# Changing a minibinder against an Apea-like HEPN domain protein

A tryptophan, with its broad aromatic ring, lies on a helix in the binding site of this target, an Apea-like HEPN domain-containing protein from Gammaproteobacteria. The sequence shown may be just one domain of the protein.

Target: MKKQHKMNEIPDDPFLMPPPYWRGSSAIWHINEGLSELAEKLEALESAYEVQEEQLELFYAKNPSFVEDEGSLVQSNEFWDIVSKSLKLSDQIKLRIERTIVMAAIDVEENINMVCVYNLRREMTEIIEKLSPIEKFVILGSVLTNSNVKGTSEYGELQKLMKYRNTFAHGHNTDRPVKSLQHNHFIHPEQYSSLPEELEKLKEYMRGYFRINQFVRSMSKNDYASGDSGDEDDLKPILEKISLYTFVSEE

Starting binder, a 67-residue helical design: MVEEFRAAVREAVYLGDSEAMIKLVKEIQEAAKTASPEDAAELQGLIDLLRATLYFKPRLDFGPPHQ

Predicted starting complex, target first:
Amino acid sequence: MKKQHKMNEIPDDPFLMPPPYWRGSSAIWHINEGLSELAEKLEALESAYEVQEEQLELFYAKNPSFVEDEGSLVQSNEFWDIVSKSLKLSDQIKLRIERTIVMAAIDVEENINMVCVYNLRREMTEIIEKLSPIEKFVILGSVLTNSNVKGTSEYGELQKLMKYRNTFAHGHNTDRPVKSLQHNHFIHPEQYSSLPEELEKLKEYMRGYFRINQFVRSMSKNDYASGDSGDEDDLKPILEKISLYTFVSEE
Amino acid sequence: MVEEFRAAVREAVYLGDSEAMIKLVKEIQEAAKTASPEDAAELQGLIDLLRATLYFKPRLDFGPPHQ
């Protein structure tokens, strides 16, 4: 009588045990590097402003008529040489912000894919692999939580972040009439965002990034798909340092 | 020559590259010294475009220049 032999141990599913180091997102490394470089460049910009202020004082002392005459000021090569370093750093900071937000979008996609791998059957994961991150997010919500995630703020944040990434995947914004060759005056001041606007955008998108990742991890039924919140936590002190340089009033 | 500068100006303005715009003003000024009257007039138009564009960049990033 060998009924105890029916109680053989069920082998663990090796796919429920993918290592926590499943090709850890290289994107989060690039986010960290990007934010660290931003903090360094903002310090450099602050120092450049101090030098610029001293040089402008000397410039106005030697050219007092320019204090009241912005038209003549704009035509001075010396003035533009004095402010050139600050403008260059501002341009570089804006480019780094854009790249960092794109990397945040990539990291969110990778985290969604990781939750798919650890929580869905292999056949399902393979079938949906080519779907957008937004579509995968909806499927995960339906399958793992039996809920309509389209009503969540995290769904809205995901749509916004993916739209941002897709804009840069196509290169430059080409909606303006770049081909108006008969018009040598295609200055569009509204198409240049200010540094304060870009810093606020970074803050807004990174807040969404953290919320999306937290929500995605919360859907997981698998402890190994929790992701590495430690790496995300390392970003927060850097972002706080960057926030000290916002030029927009904060409460 | 003029068309080469026009293309460079268009690119710098499109990218918002302040350093390139400042450098281009100087390069175009130098080229204008030896250009025909017709070419010099076109080159001055490019300088004016660059300076107008640069004027807006400080206002957008830092507010109006300190008075």

All structures and binding effects described here are calculated, and none is measured. Each variant is built from and compared with the reference, meaning the best design so far. Changes always refer to binder residues.

## R6K/Y55F

Problem: What does R6K in helix 1, with Y55F in helix 3, do to the starting design?

Solution: Predicted binding is reduced. F55 keeps the packing against target E70 and V74 and adds W80, but lacks the hydroxyl for Y55's hydrogen bond to E70. That loss is a plausible cause, although K6 also gives up a marginal contact with target N184.

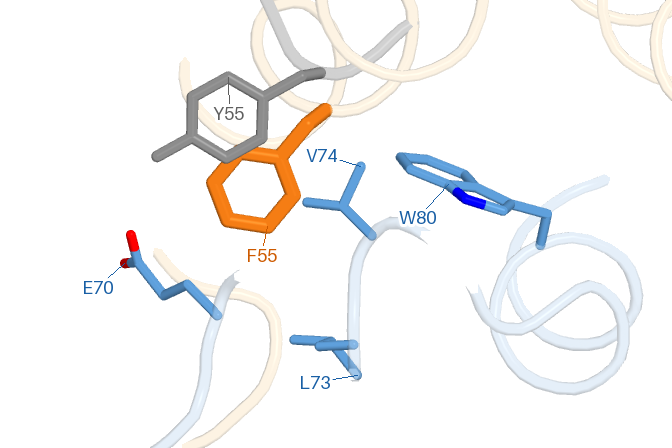
Y55F beside target E70, V74 and W80, with the old side chain gray, the new one orange and target residues blue. In every panel, a dashed line is a polar contact in that particular model; a bond that most other predictions lack is treated as absent in the text.

## P58D

Problem: How does P58D, within helix 3, fare?

Solution: It is expected to be a much stronger binder and becomes the reference. Both side chains lie against target W80, but the neighbors gain packing: binder Y55 with target W80, binder F56 with target Y192, and binder L60 with target S193. Proline lacks the backbone NH used in helical hydrogen bonding, so its removal may let the helix seat better.

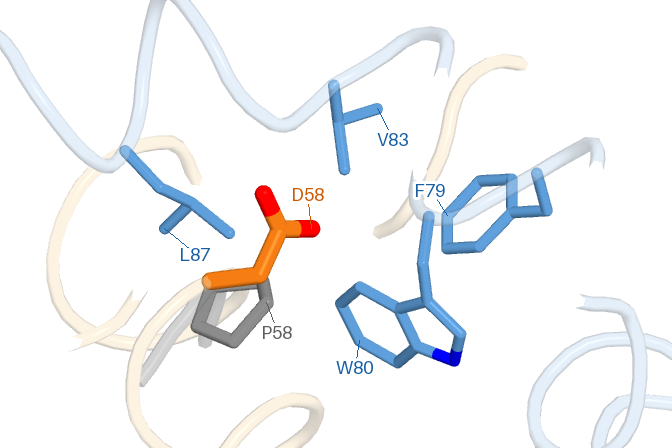
P58D among target F79, W80, V83 and L87.

## R51Q

Problem: What follows from R51Q, which removes a positive charge from helix 3?

Solution: The calculation strongly disfavors it and finds no reliable binding arrangement. In the reference, R51 rests on target V74 and Q75, hydrogen bonding to the Q75 backbone and to N77. This design may depend on those bonds to settle in place, but without a dependable model the cause is uncertain.

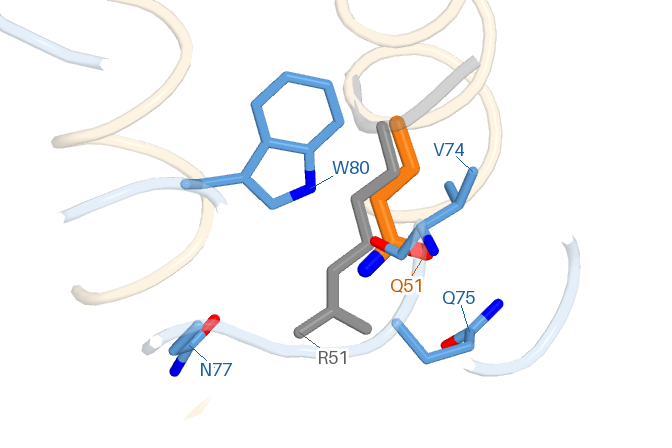
R51Q overlaid on the reference pose, near target V74, Q75, N77 and W80.

## I22L/R51W

Problem: How does I22L in helix 2, paired with R51W, compare with the reference?

Solution: The pair is predicted to be highly damaging, and the binder's placement becomes uncertain. I22 normally fits against target W80 and S84, and leucine branches differently. Tryptophan at 51 is bulky and cannot readily copy arginine's hydrogen bonds. Either change could be responsible.

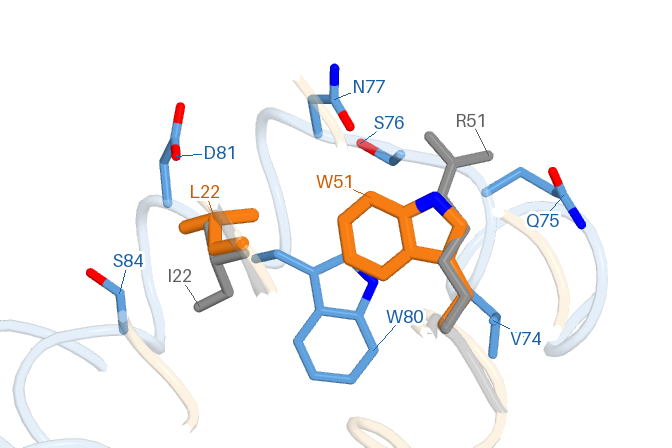
I22L/R51W superimposed on the reference pose, with target V74, Q75, N77, W80 and S84.

## V9L/G63A

Problem: What is the effect of V9L in helix 1 and G63A in the loop after helix 3?

Solution: This variant is inferior by the score. Neither position touches the target consistently, before or after, though binder H66 loses contact with target Y60. The larger side chains might alter the binder's own packing or tail shape, but the contacts offer no clear explanation.

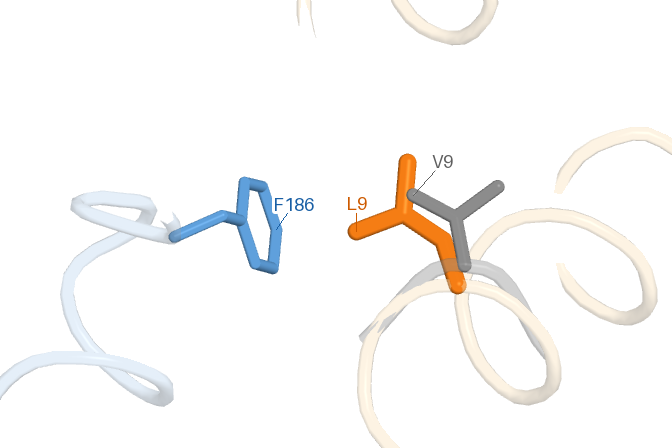
V9L shown with target F186.

## L49F/K57H

Problem: How do L49F and K57H, both in helix 3, affect the design?

Solution: A much weaker binder is expected. H57 stays against target Y192 but loses K57's salt bridge to target D91, as expected of a shorter, mostly neutral side chain. Position 49 switches from target F186 to L181, and binder T53 loses contact with target Y192. The missing salt bridge is a likely contributor, though it is not tested alone.

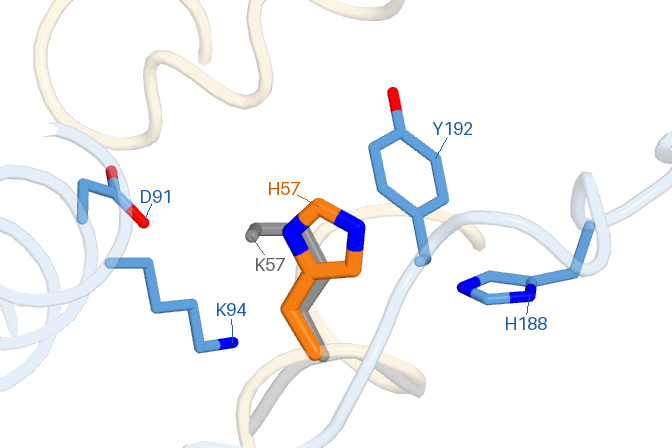
K57H near target D91, K94, H188 and Y192.

## F56Q/R59N

Problem: What happens when F56Q/R59N puts two amides into helix 3?

Solution: Predicted binding is essentially unchanged. F56 lies against target P189 and Y192. Q56 gives up Y192 but packs along target I187, H188 and P189 and hydrogen bonds to the I187 backbone, which may compensate. R59 only grazes target E70 in this reference, so N59 has little to lose.

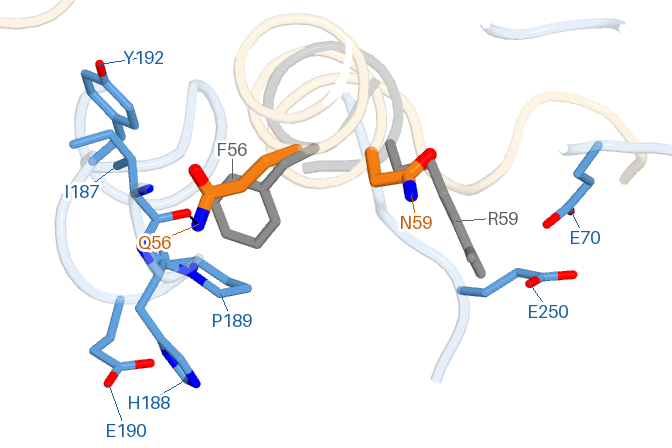
F56Q/R59N with target E70, I187, H188, P189 and Y192.

## Q29S/F56V

Problem: How do the smaller side chains of Q29S in helix 2 and F56V in helix 3 fare?

Solution: They are disfavored by the calculation. S29 loses glutamine's hydrogen bond to target N77. V56 only brushes target I187 and P189, replacing the aromatic packing with little, and binder I22 loses contact with target W80. Both new residues appear too short for their partners, though their effects cannot be separated.

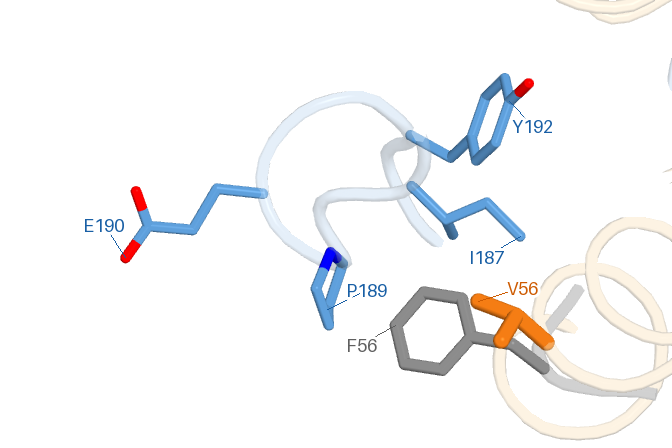
F56V beside target I187, P189 and Y192.

## E19L

Problem: What does E19L, a change from acidic to hydrophobic in helix 2, do?

Solution: It is predicted to be tolerated. The salt bridge to target K88 disappears, while leucine still rests against that lysine. Packing on lysine's hydrocarbon stem apparently serves about as well as pairing with its charge.

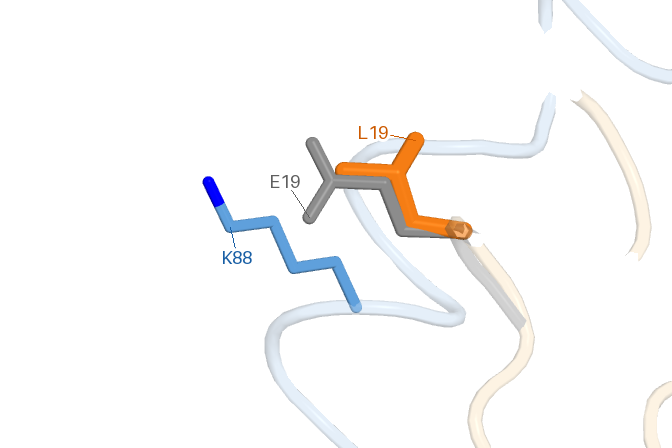
E19L next to target K88.

## R10I/L54N

Problem: How does R10I in helix 1, together with L54N in helix 3, perform?

Solution: Predicted binding is sharply reduced, with no trustworthy model of the complex. In the reference, R10 lies against target F186 and L54 against target W80. Asparagine is a small, polar substitute for leucine beside a tryptophan ring, making L54N a reasonable suspect, but R10I may contribute too.

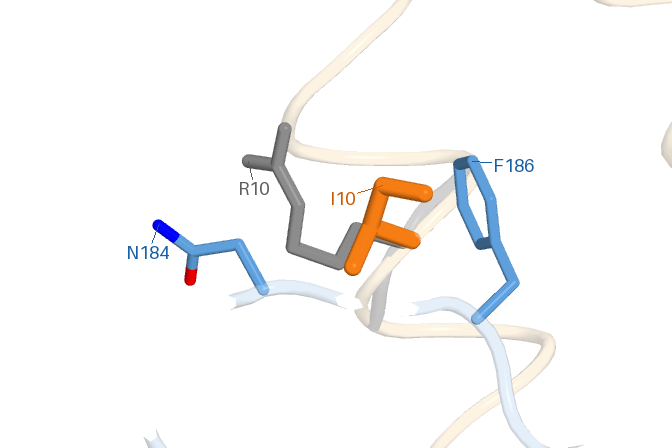
R10I placed on the reference pose, near target N184 and F186.

## F56Y/D58L

Problem: What results from F56Y/D58L in helix 3?

Solution: The variant is superior by the score and becomes the reference. Y56 keeps the ring contacts with target P189 and Y192 and adds a hydrogen bond to the P189 backbone. Where D58 touches target W80, L58 reaches target F79, V83 and L87, a hydrophobic patch that should suit leucine better than a charged group. Binder R51 also gains a hydrogen bond to the target V74 backbone. Both changes look useful, but neither can be credited alone.

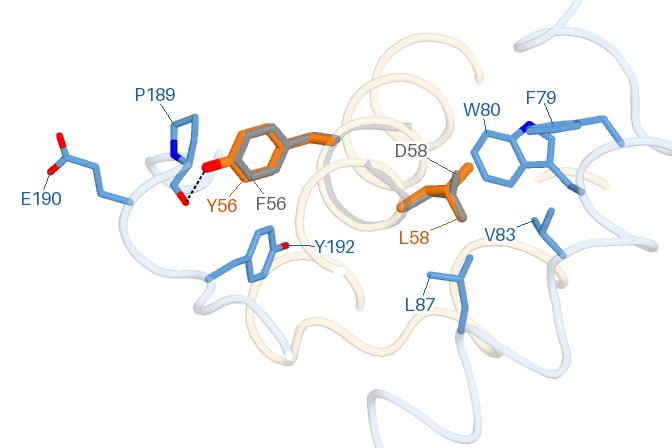
F56Y/D58L with target F79, W80, V83, L87, P189 and Y192.

## Y14Q/L49F

Problem: How does Y14Q in helix 1, combined with L49F, compare?

Solution: The calculation shows no clear preference. Q14 loses tyrosine's packing on target V178 and only skims Q191, while position 49's contact with target F186 becomes marginal. These contacts seem dispensable. The result also points toward K57H as the problem in L49F/K57H, although the reference differs.

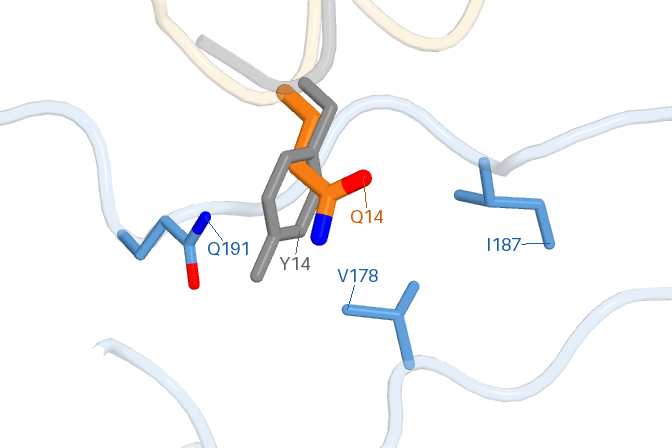
Y14Q near target V178, I187 and Q191.

## R10M

Problem: What is the effect of R10M in helix 1?

Solution: Predicted binding holds steady. In this reference, R10 packs against target L181 and hydrogen bonds to its backbone. Methionine keeps only the packing, while binder V13 gains a backbone hydrogen bond to target Q191. A long, flexible side chain seems sufficient here.

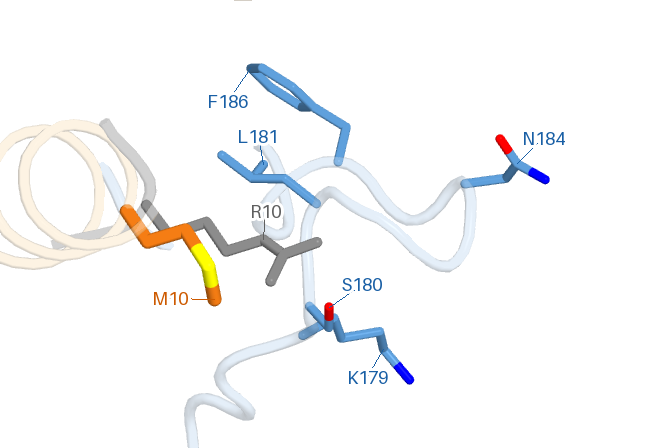
R10M beside target L181, N184 and F186.

## V25A/L60R

Problem: What does V25A in helix 2, with L60R in helix 3, change?

Solution: The variant is about level with the reference by the score. A25 loses only a faint contact with target N77. L60 packs along target Y192, S193 and S194, whereas R60 keeps S194, hydrogen bonds to the Y192 backbone and forms a salt bridge with target E197. The new polar contacts may merely offset the lost packing.

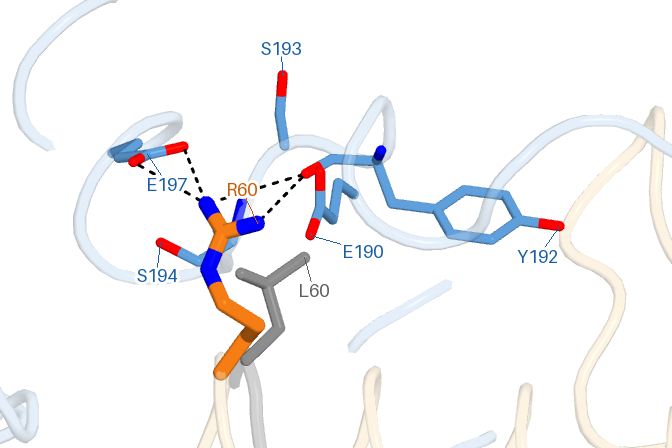
L60R with target Y192, S193, S194 and E197.

## R51E

Problem: How does the charge reversal R51E in helix 3 fare?

Solution: It is predicted to be tolerated. E51 still lies against target V74 and Q75, but the hydrogen bonds to their backbones and to N77 are gone. Given the earlier R51Q result, this suggests that the design carrying Y56 and L58 relies less on those bonds.

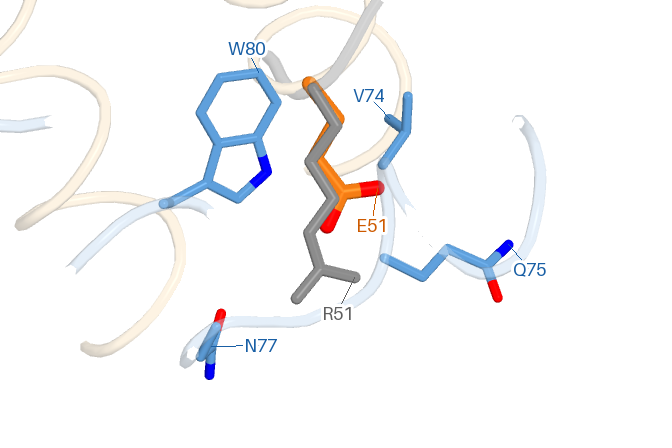
R51E near target V74, Q75, N77 and W80.

## V13I

Problem: What does the extra carbon of V13I do in helix 1?

Solution: Predicted binding is effectively the same. I13 loses valine's packing against target I187 but retains the hydrogen bond to target Y192. That bond uses the binder's backbone, which may explain why the side chain change matters little.

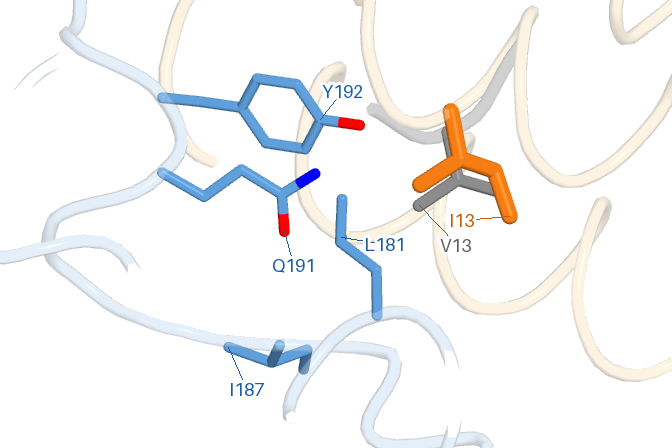
V13I among target L181, I187, Q191 and Y192.

## R10E

Problem: What follows from reversing a helix 1 charge with R10E?

Solution: The calculation neither favors nor disfavors it. Like methionine, glutamate keeps the packing on target L181 and loses the hydrogen bond to its backbone. Charge appears unimportant at position 10 in this reference.

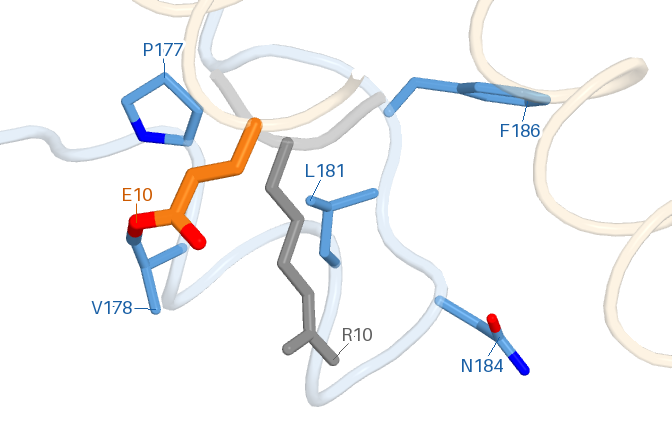
R10E beside target V178, L181 and F186.

## R51Q/L60E

Problem: How does R51Q fare on the current reference, paired with L60E?

Solution: The pair is predicted to be tolerated. Q51 packs against target V74 and Q75 and retains the hydrogen bond to the V74 backbone. E60 keeps contact with target Y192 but loses S193 and S194, while binder D61 gains a hydrogen bond to target Y192. The contrast with R51Q alone suggests that the surrounding design matters, though a contribution from L60E cannot be excluded.

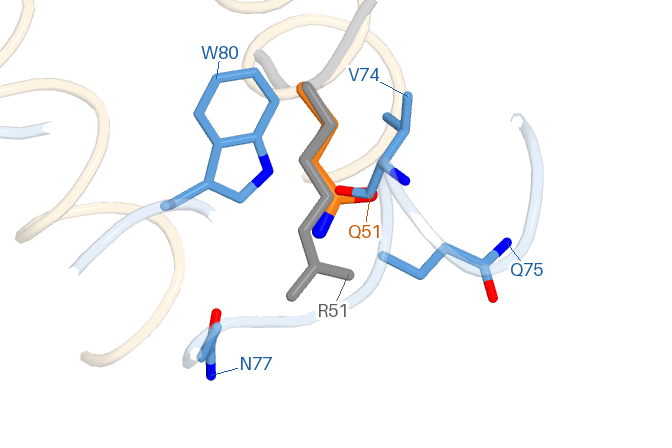
R51Q with target V74, Q75, N77 and W80.

## The resulting design

The best design is the F56Y/D58L variant, which differs from the start by F56Y/P58L. It is expected to be a much stronger binder than the starting design, and its interface is modelled with confidence.

Final binder: MVEEFRAAVREAVYLGDSEAMIKLVKEIQEAAKTASPEDAAELQGLIDLLRATLYYKLRLDFGPPHQ

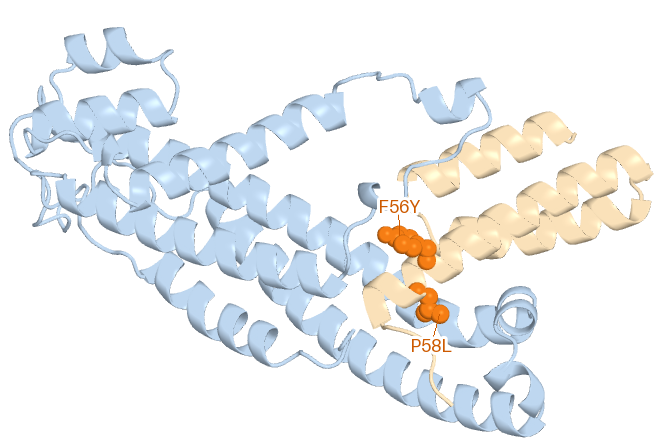
The final complex, with the target pale blue, the binder pale orange and the side chains that differ from the start as orange spheres.

## What this target wants from a binder

The predictions favor an interface carried mainly by binder helix 3. At position 58 they favor replacing proline, and the best design has leucine there against target F79, V83 and L87. At 56 they favor a side chain that reaches the target loop around P189, with tyrosine offering both packing and a hydrogen bond.

Around target W80, the favored designs keep hydrophobic binder I22 and L54. They also keep binder Y55, Q29 and K57 for polar contacts with target E70, N77 and D91, respectively. This evidence comes from paired changes, so individual roles remain inferences. Binder S18 and D61 hydrogen bond near target D91, and binder F62 packs against target L45 and Y49, but none is varied.

Binder positions 10, 13, 14, 19 and 60 accept substitutions without a predicted gain. Arginine is the safest choice at 51, where glutamine and glutamate are tolerated only in designs carrying Y56 and L58. The predictions argue against proline at 58 and warrant caution with a short side chain at 56, a polar one at 54, or loss of the hydroxyl at 55 or the positive charge at 57.